Nanobody design against Bacillota guanylate kinase

A proline stands out on one face of guanylate kinase from Bacillota, its rigid, nonpolar ring set in a loop just beyond a helix rich in charged and polar side chains. This enzyme is the target, and the binder is a nanobody (VHH) of 112 residues. All structures and outcomes here come from computation, and no affinity has been measured.

Target sequence: MSKGQLFIVSGPSGSGKDTILKEVLARCPRLEFSISTITRAMRKGEVEGEKYHFITKDKFLRLLEQGEFLEYNEYMGNFYGTPKTPVKKCLESGNDMILEVDVNGAEKVRSQLPDVVSIFIMPPSLEVLKKRLSGRGTETQEAILGRLKTAISEIKRASEFDYIVVNDNLECAVDNLISIIKSERSKRERMYYIIDEVLKDVGSFNW

Starting nanobody: EVQLVESGGGLVQAGGSLRLSCVASGITLGNGQLAWYRQPPGNERDWVATIHQDKLYYADSVKGRFTVSRDNAKNTLYLQMNSLEPEDTATYYCWDRRNKIWGQGTLVTVSS

The two are predicted to dock like this:
């Protein structure tokens, strides 16, 4: 059994990325999700160990010194990082893994790992994106505009990714992402073992 | 034919410097993601440095000692290696992510 594939998935807030990933993880076998390590306070609705492990800044810095992160970032005094060991264990078991990171984290992972596959989740238009960012009505217009500006800067970097998945229809976007994952499982580099397995008895084959 | 060819390796004493070159033919390197990796004897290939557009990334073990750069007019990726240590002994490979191509490697040996 060959090693699993690491997939990195990015996309702006409002792209529907979280919903797509939830559906893909529910439907696609032998696919795991990397739980990021973060130092900010837990927000309402978040659960320890679902998307994030919430730790102290001091513990994060100790783990960083020990070389325990594949990538990390700092934003407004808080650290975010991808633990190396769970990724390594997952891939060595033959399971694929999704790593959800922003475009800067994606670039850091790509810069270190030549075999990673990167996927960008794209909203179908800026108009749809703005509407999705406005949907709860609890944020100021200035906050919504700032999120839109951030999303635009991220969209400008979509060309750095191996694949782009447009989320206009959720089911189509989910199907497209699953198709990418399944196709990567069939690449020659992952399937070399089957050549030897099929040919193991060629010398004794009853013609 | 599309290929990447590294050169500039050799034997150097600890504390010395070398400059590696990776010349591309059959493709244009451009502003794509280009990287140096190294494979120490008997070990796996390790990431060293990456250049993408105007951004530079370095492994912790080489930060401050190595500099990656490119010259698009010469279609060449460079690695300037200063303050070399015996632990830097490896075969060095260049990598072009867009085209998924490795070079053949150039051996660097750092003696104590």

Residues are numbered sequentially along each chain, not by an antibody scheme. Each round makes one or more swaps in the parent sequence, meaning the best design so far, and is judged against it. At the outset, the model cannot place the nanobody on the target with confidence.

Round 1. T50I, in CDR2, ranks worse than the starting design. Isoleucine keeps the branched shape of threonine but gives up its hydroxyl, and with it any side-chain hydrogen bond. Neither version has a reliable binding mode, so contacts cannot account for the difference. Thr50 stays.

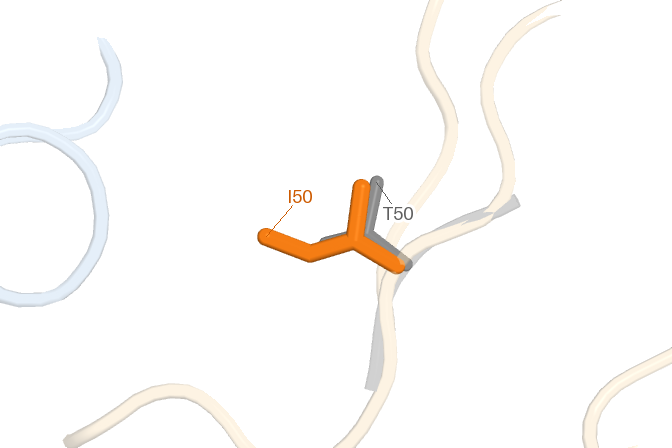
T50I with the old binder laid onto the new pose, the old side chain in gray and the new one in orange; target residues, blue in these close-ups, are too distant to be drawn here. These views use one predicted model apiece and draw its polar contacts as dashes; the description keeps to bonds found in a majority of the models.

Round 2. Y57L/W95Y/K100L weakens the modelled interaction. The swaps remove an aromatic ring from CDR2 and, in CDR3, shrink another ring and replace a positive charge with a hydrophobic group. The placement is uncertain both before and after, so the loss cannot be traced to a contact or to any one swap. The starting design remains the parent sequence.

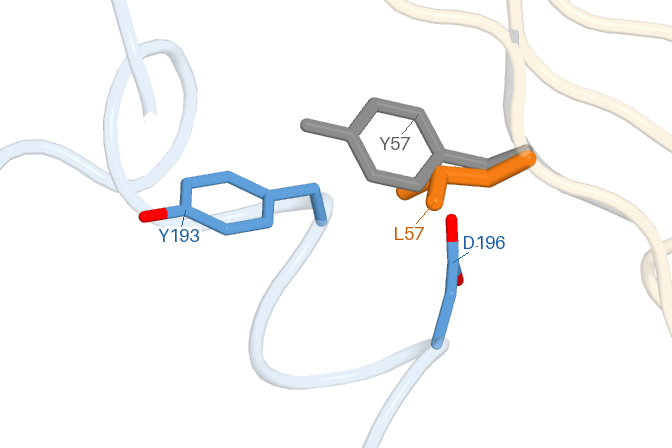
Y57L with the old binder laid onto the new pose, shown with target Tyr193 and Asp196.

Round 3. H52T/D54N/Y57F, all in CDR2, is predicted to be advantageous. The nanobody now takes up a defined position, with its Phe57 lying against Glu107, Lys108 and Ser111 of the target helix. Binder Thr52 only grazes Glu107, and Asn54 has no consistent partner. A ring can rest on the aliphatic stems of glutamate and lysine, while removing the charge of Asp54 may ease the approach to an acidic patch. The contributions cannot be separated, and all three swaps enter the parent sequence.

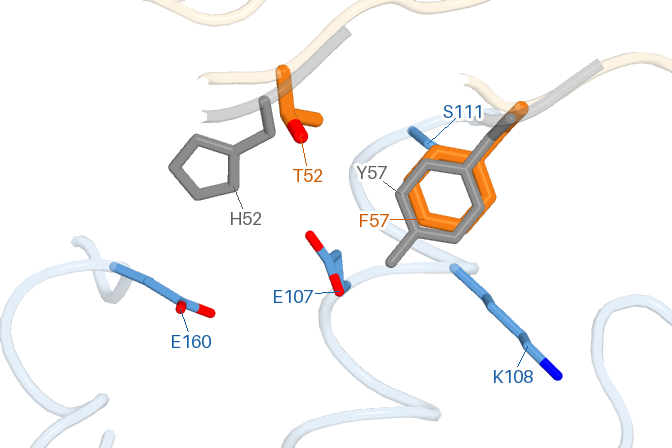
Y57F and H52T, with target Glu107, Lys108, Ser111 and Glu160.

Round 4. R97N, in CDR3, is expected to reduce affinity. In the parent sequence, Arg97 hydrogen-bonds to the backbone of target Pro114 and Val116, forms a salt bridge with Asp162, and lies against Arg110 despite their like charges. The shorter, neutral asparagine only brushes Arg110 and Pro114. Binder Lys100 picks up a salt bridge with Asp162, but this apparently does not make up for the lost network. Arg97 is retained.

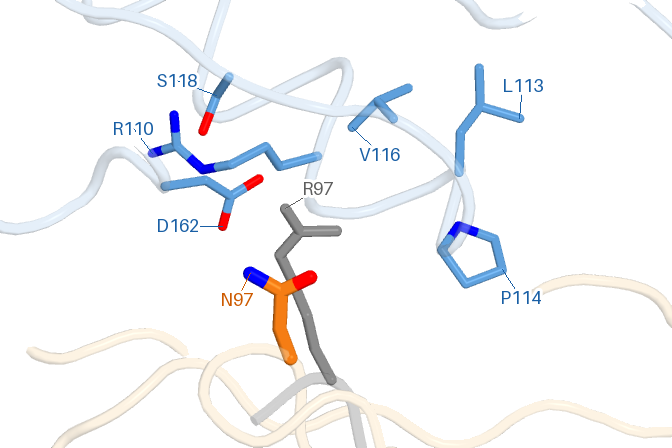
R97N, with target Arg110, Pro114, Val116 and Asp162 among the surrounding residues.

Round 5. K55G/F57L/R97K is predicted to destabilize the complex severely. In the parent sequence, CDR2 Lys55 pairs with target Glu107, though it also sits near the positive Arg157. Glycine removes that side chain, leucine replaces the flat ring on the helix, and lysine alters the group that binds the target loop. The variant has no dependable placement, and any of the three swaps could be responsible. None is kept.

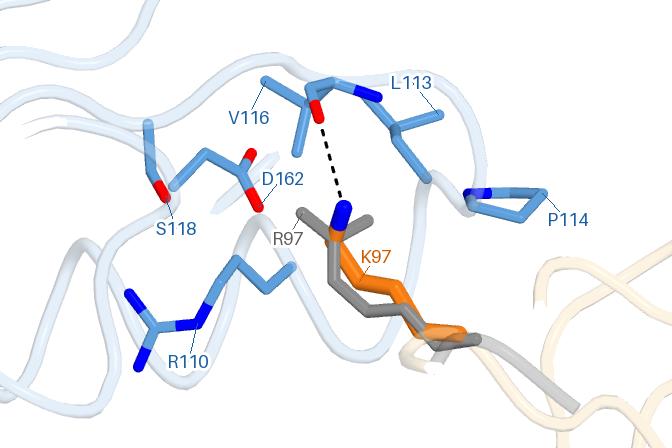
R97K, with target Arg110, Leu113, Pro114, Val116, Ser118 and Asp162.

Round 6. T50Y ranks far worse than the parent sequence. Binder Thr50 sits against target Ser111 and hydrogen-bonds to its backbone, whereas the tyrosine variant cannot be positioned with confidence. Tyrosine also has a hydroxyl, but carries it at the end of a bulky ring, which probably cannot fit so near the helix. Together with round 1, this suggests a need for a side chain that is both small and polar. Thr50 stays.

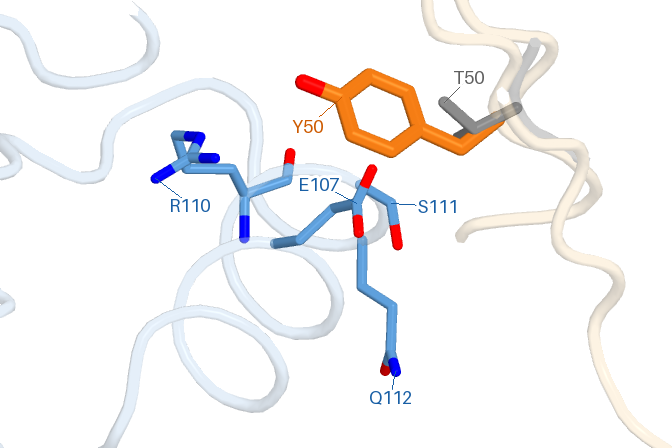
T50Y with the variant laid onto the earlier design's pose, shown with target Glu107, Arg110, Ser111 and Gln112.

Round 7. With Q33F/K55E/W95F, the modelled interaction gets much weaker. In the parent sequence, CDR1 Gln33 rests on target Arg110 and hydrogen-bonds to its backbone, while CDR3 Trp95 lies against Pro114. No well-defined complex remains after the swaps. Glu55 would repel its former partner Glu107, Phe95 offers the proline a smaller ring, and Phe33 may be too bulky. These explanations are plausible but not separable, and the parent sequence is unchanged.

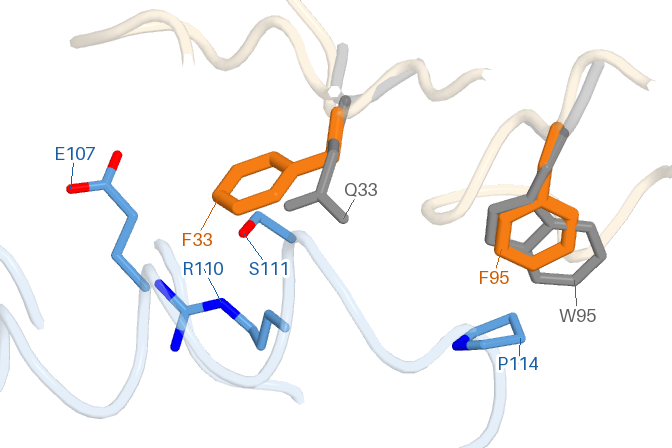
Q33F and W95F, with target Glu107, Arg110, Ser111 and Pro114.

Round 8. T52S/R97I is predicted to be highly damaging. Serine trims a methyl group from a binder residue that has only marginal contact with target Glu107. The isoleucine side chain can supply neither the hydrogen bonds to the loop backbone nor the salt bridge with Asp162, and the model no longer settles on a binding mode. Round 4 makes position 97 the likelier cause, although T52S may contribute. Both swaps are dropped.

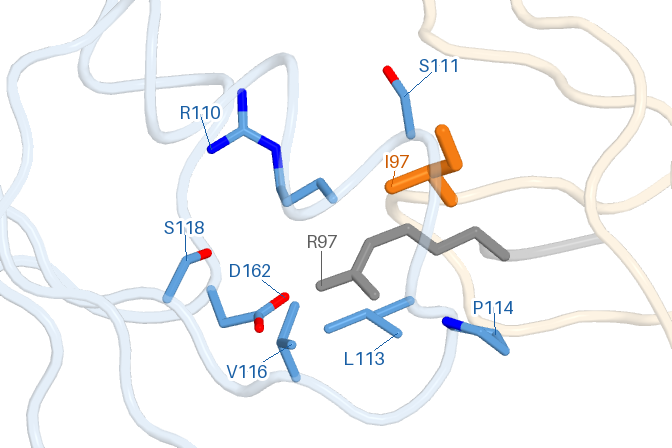
R97I, with target Arg110, Pro114, Val116, Asp162 and their neighbours.

Round 9. R97D ranks worse. In principle, aspartate could pair with target Arg110 and so turn a repulsion into an attraction, but the variant has no reliable placement. It cannot donate side-chain hydrogen bonds to the backbone carbonyls of Pro114 and Val116, and it would bring a negative charge toward Asp162. Those partners seem to matter more than relief of the like-charge contact. The round 3 design remains the parent sequence.

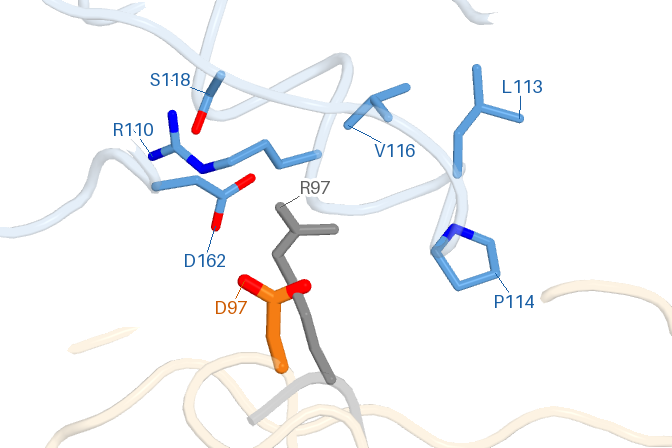
R97D, with target Arg110, Leu113, Pro114, Val116, Ser118 and Asp162.

Round 10. L34N/F57Y is expected to enhance affinity. Binder Tyr57 keeps the ring against target Glu107, Lys108 and Ser111, and adds a hydrogen bond to Glu107. In the new model, Thr52 and Asn54 also hydrogen-bond to that glutamate, and Asn54 reaches Glu160. Position 34 in CDR1 has no lasting target contact as either residue, so any effect there is presumably indirect. The hydroxyl is the more visible explanation, but it is not tested alone, and the starting design had Tyr57 without a defined complex. Both swaps are carried forward.

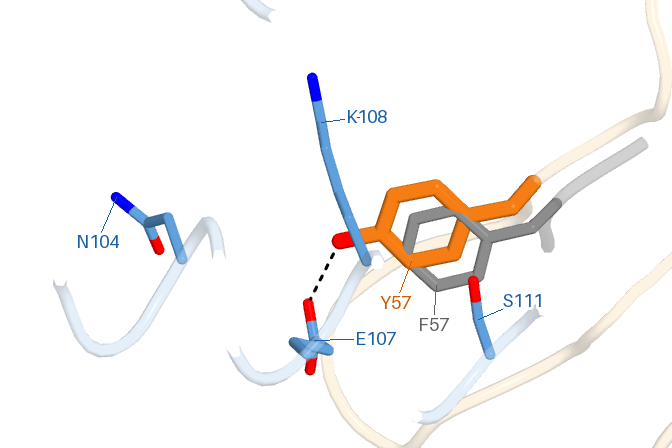
F57Y, with target Asn104, Glu107, Lys108 and Ser111.

Round 11. R97K, this time alone, is predicted to destabilize the complex sharply. In the current parent sequence, Arg97 lies on target Arg110 and hydrogen-bonds to the backbone of Leu113, Pro114 and Val116. Lysine preserves the charge, yet the model loses confidence in where the nanobody sits. The inference is that this site needs the reach and flat guanidinium group of arginine, which can serve several carbonyls at once. Arg97 is retained.

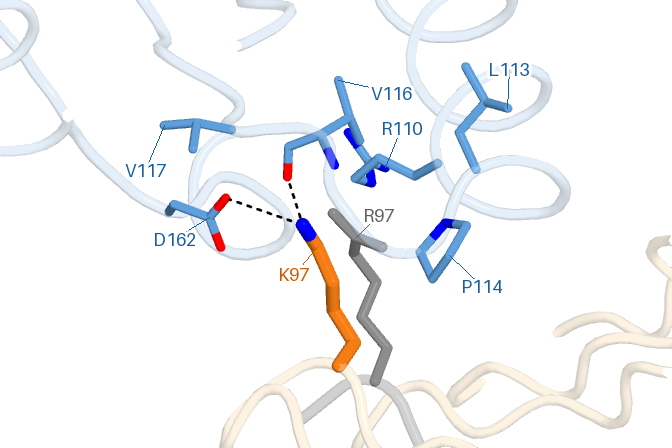
R97K, with target Arg110, Leu113, Pro114, Val116, Val117 and Asp162.

Round 12. T52S/N54L/K100R makes the modelled interaction much weaker. Binder Thr52 and Asn54 both touch and hydrogen-bond to target Glu107, Asn54 also bonds to Glu160, and Lys100 merely skims Val116. The variant cannot be placed reliably. Leucine is the most obvious suspect, since it offers two carboxylates no donor, whereas the other swaps are conservative. None is isolated, however, and none is kept.

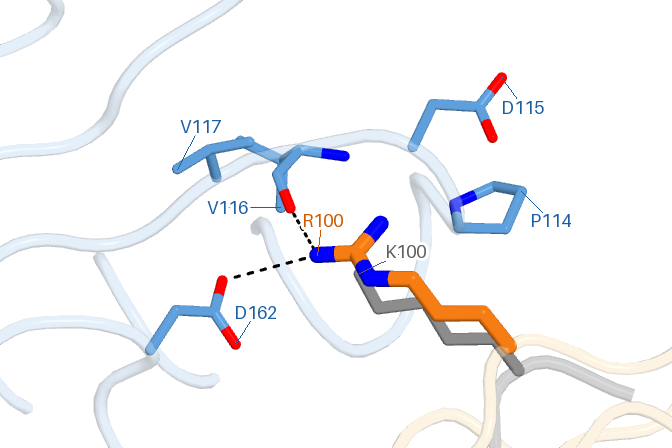
K100R, with target Pro114, Asp115, Val116, Val117 and Asp162.

Round 13. For N54W/R97G, the prediction is a large loss of affinity. Tryptophan puts a bulky ring where a compact amide linked target Glu107 and Glu160, and glycine deletes the side chain that held the loop backbone. With two separate parts of the interface altered, no clear binding mode survives, and the loss cannot be divided between them. The parent sequence stands.

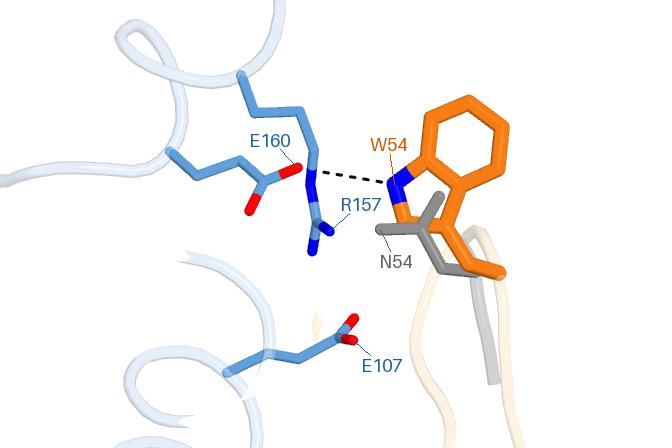
N54W, with target Glu107, Arg157 and Glu160.

Round 14. Y57K ranks far worse. A lysine might pair with target Glu107, but it gives up the broad ring that covers Glu107, Lys108 and Ser111, and it could be repelled by Lys108. The variant's position on the target is uncertain. Since both phenylalanine and tyrosine support a defined complex, the aromatic surface appears to be the main requirement. Tyr57 stays.

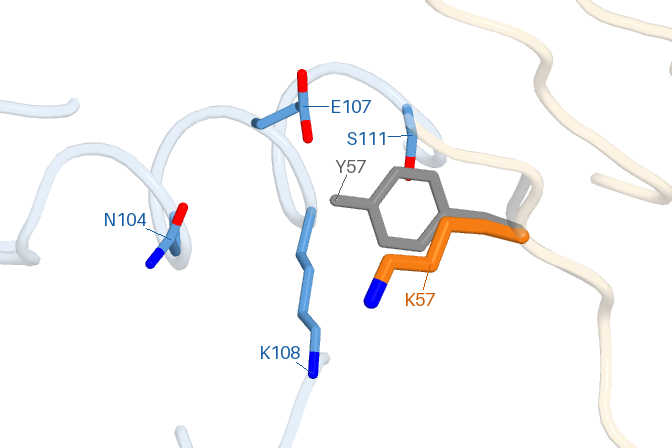
Y57K with the variant laid onto the earlier design's pose, shown with target Asn104, Glu107, Lys108 and Ser111.

Round 15. T52E/N54S is predicted to be very damaging. Both binder positions hydrogen-bond to target Glu107 in the parent sequence, and the variant yields no trustworthy complex. Glu52 would set one carboxylate against another, while Ser54 may be too short to span Glu107 and Glu160. Either could explain the result, and both are discarded.

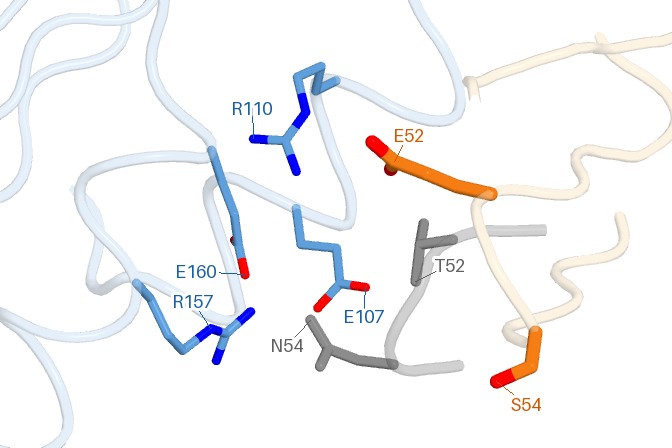
T52E and N54S, with target Glu107, Arg110, Arg157 and Glu160.

Round 16. Q33L, in CDR1, is predicted to stabilize the complex greatly. Binder Leu33 still rests on target Arg110 but loses the hydrogen bond that glutamine made to its backbone. No new contact accounts for the size of the gain. Leucine may fit the aliphatic stem of the arginine better, and it avoids the cost of stripping water from an amide. As the only swap in this round, Q33L takes the credit and joins the parent sequence.

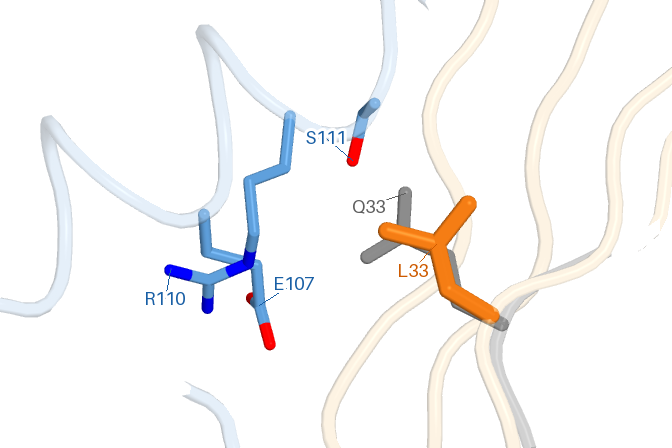
Q33L, with target Glu107, Arg110 and Ser111.

Round 17. T52H/Q53K, in CDR2, ranks far worse. Locally the swaps look favorable: His52 keeps the contact and hydrogen bond with target Glu107, and Lys53 forms a salt bridge with Glu160, which Gln53 hardly reached. However, binder Asn54 loses its packing on Glu107 and its hydrogen bonds to both glutamates, and Lys55 comes close to the like charge of target Arg157. The loop seems to rearrange at a cost that the new salt bridge does not repay. Neither swap is kept.

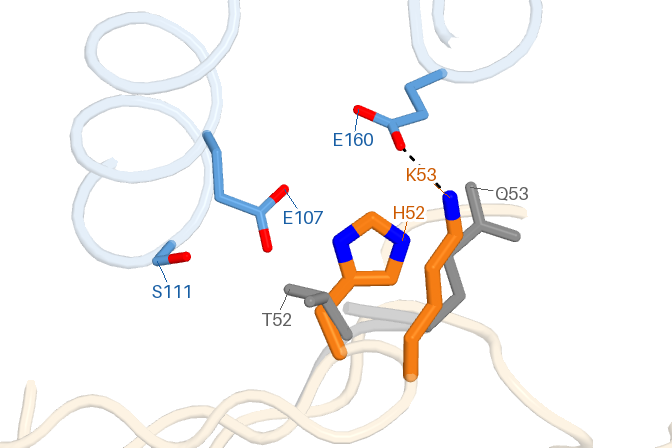
T52H and Q53K, with target Glu107, Ser111 and Glu160.

The best design overall is that of round 16, which ranks far better than the start and has a confidently predicted interface. It carries Q33L/L34N/H52T/D54N, with position 57 back at its original tyrosine.

Final nanobody: EVQLVESGGGLVQAGGSLRLSCVASGITLGNGLNAWYRQPPGNERDWVATITQNKLYYADSVKGRFTVSRDNAKNTLYLQMNSLEPEDTATYYCWDRRNKIWGQGTLVTVSS

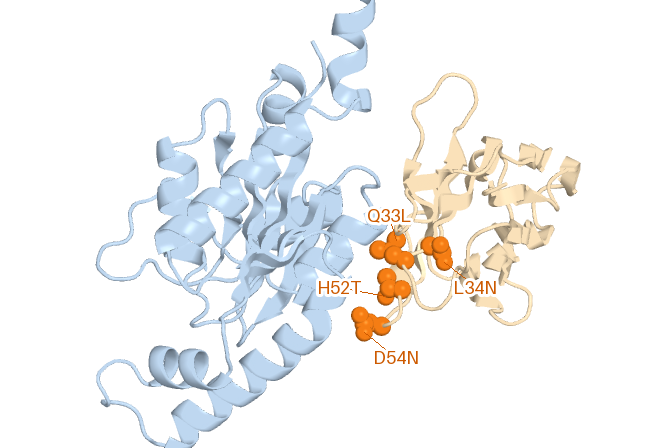
The whole final complex, with the target in pale blue, the binder in pale orange and the side chains that differ from the start as orange spheres.

On this target, the predictions favor a binder that covers the helix from Glu107 to Gln112 and the loop around Pro114. At the acidic end of the site, they favor compact, neutral hydrogen-bond donors: binder Thr52 for Glu107, and Asn54 for both Glu107 and Glu160. An aromatic ring at position 57 covers the helix, with tyrosine adding a bond to Glu107. These preferences rest partly on combined swaps. Single swaps support a small polar threonine at 50 against target Ser111, a leucine at 33 against Arg110, and above all an arginine at 97, which binds the backbone of Pro114 and Val116 and pairs with Asp162.

Binder Tyr37, Trp95 and Trp102 surround target Pro114, while Tyr37 and Trp47 hydrogen-bond to the backbone of Gln112 and Ser111, respectively. Of these aromatics only Trp95 is varied, and never alone, so their role is inferred from the modelled structure.

The predictions argue against replacing Arg97, even with lysine, against a larger or nonpolar side chain at 50, and against lysine in place of the ring at 57. Less directly, they disfavor acidic residues near target Glu107, hydrophobic residues at 54, and a new salt bridge gained at the expense of the hydrogen bonds made by Asn54.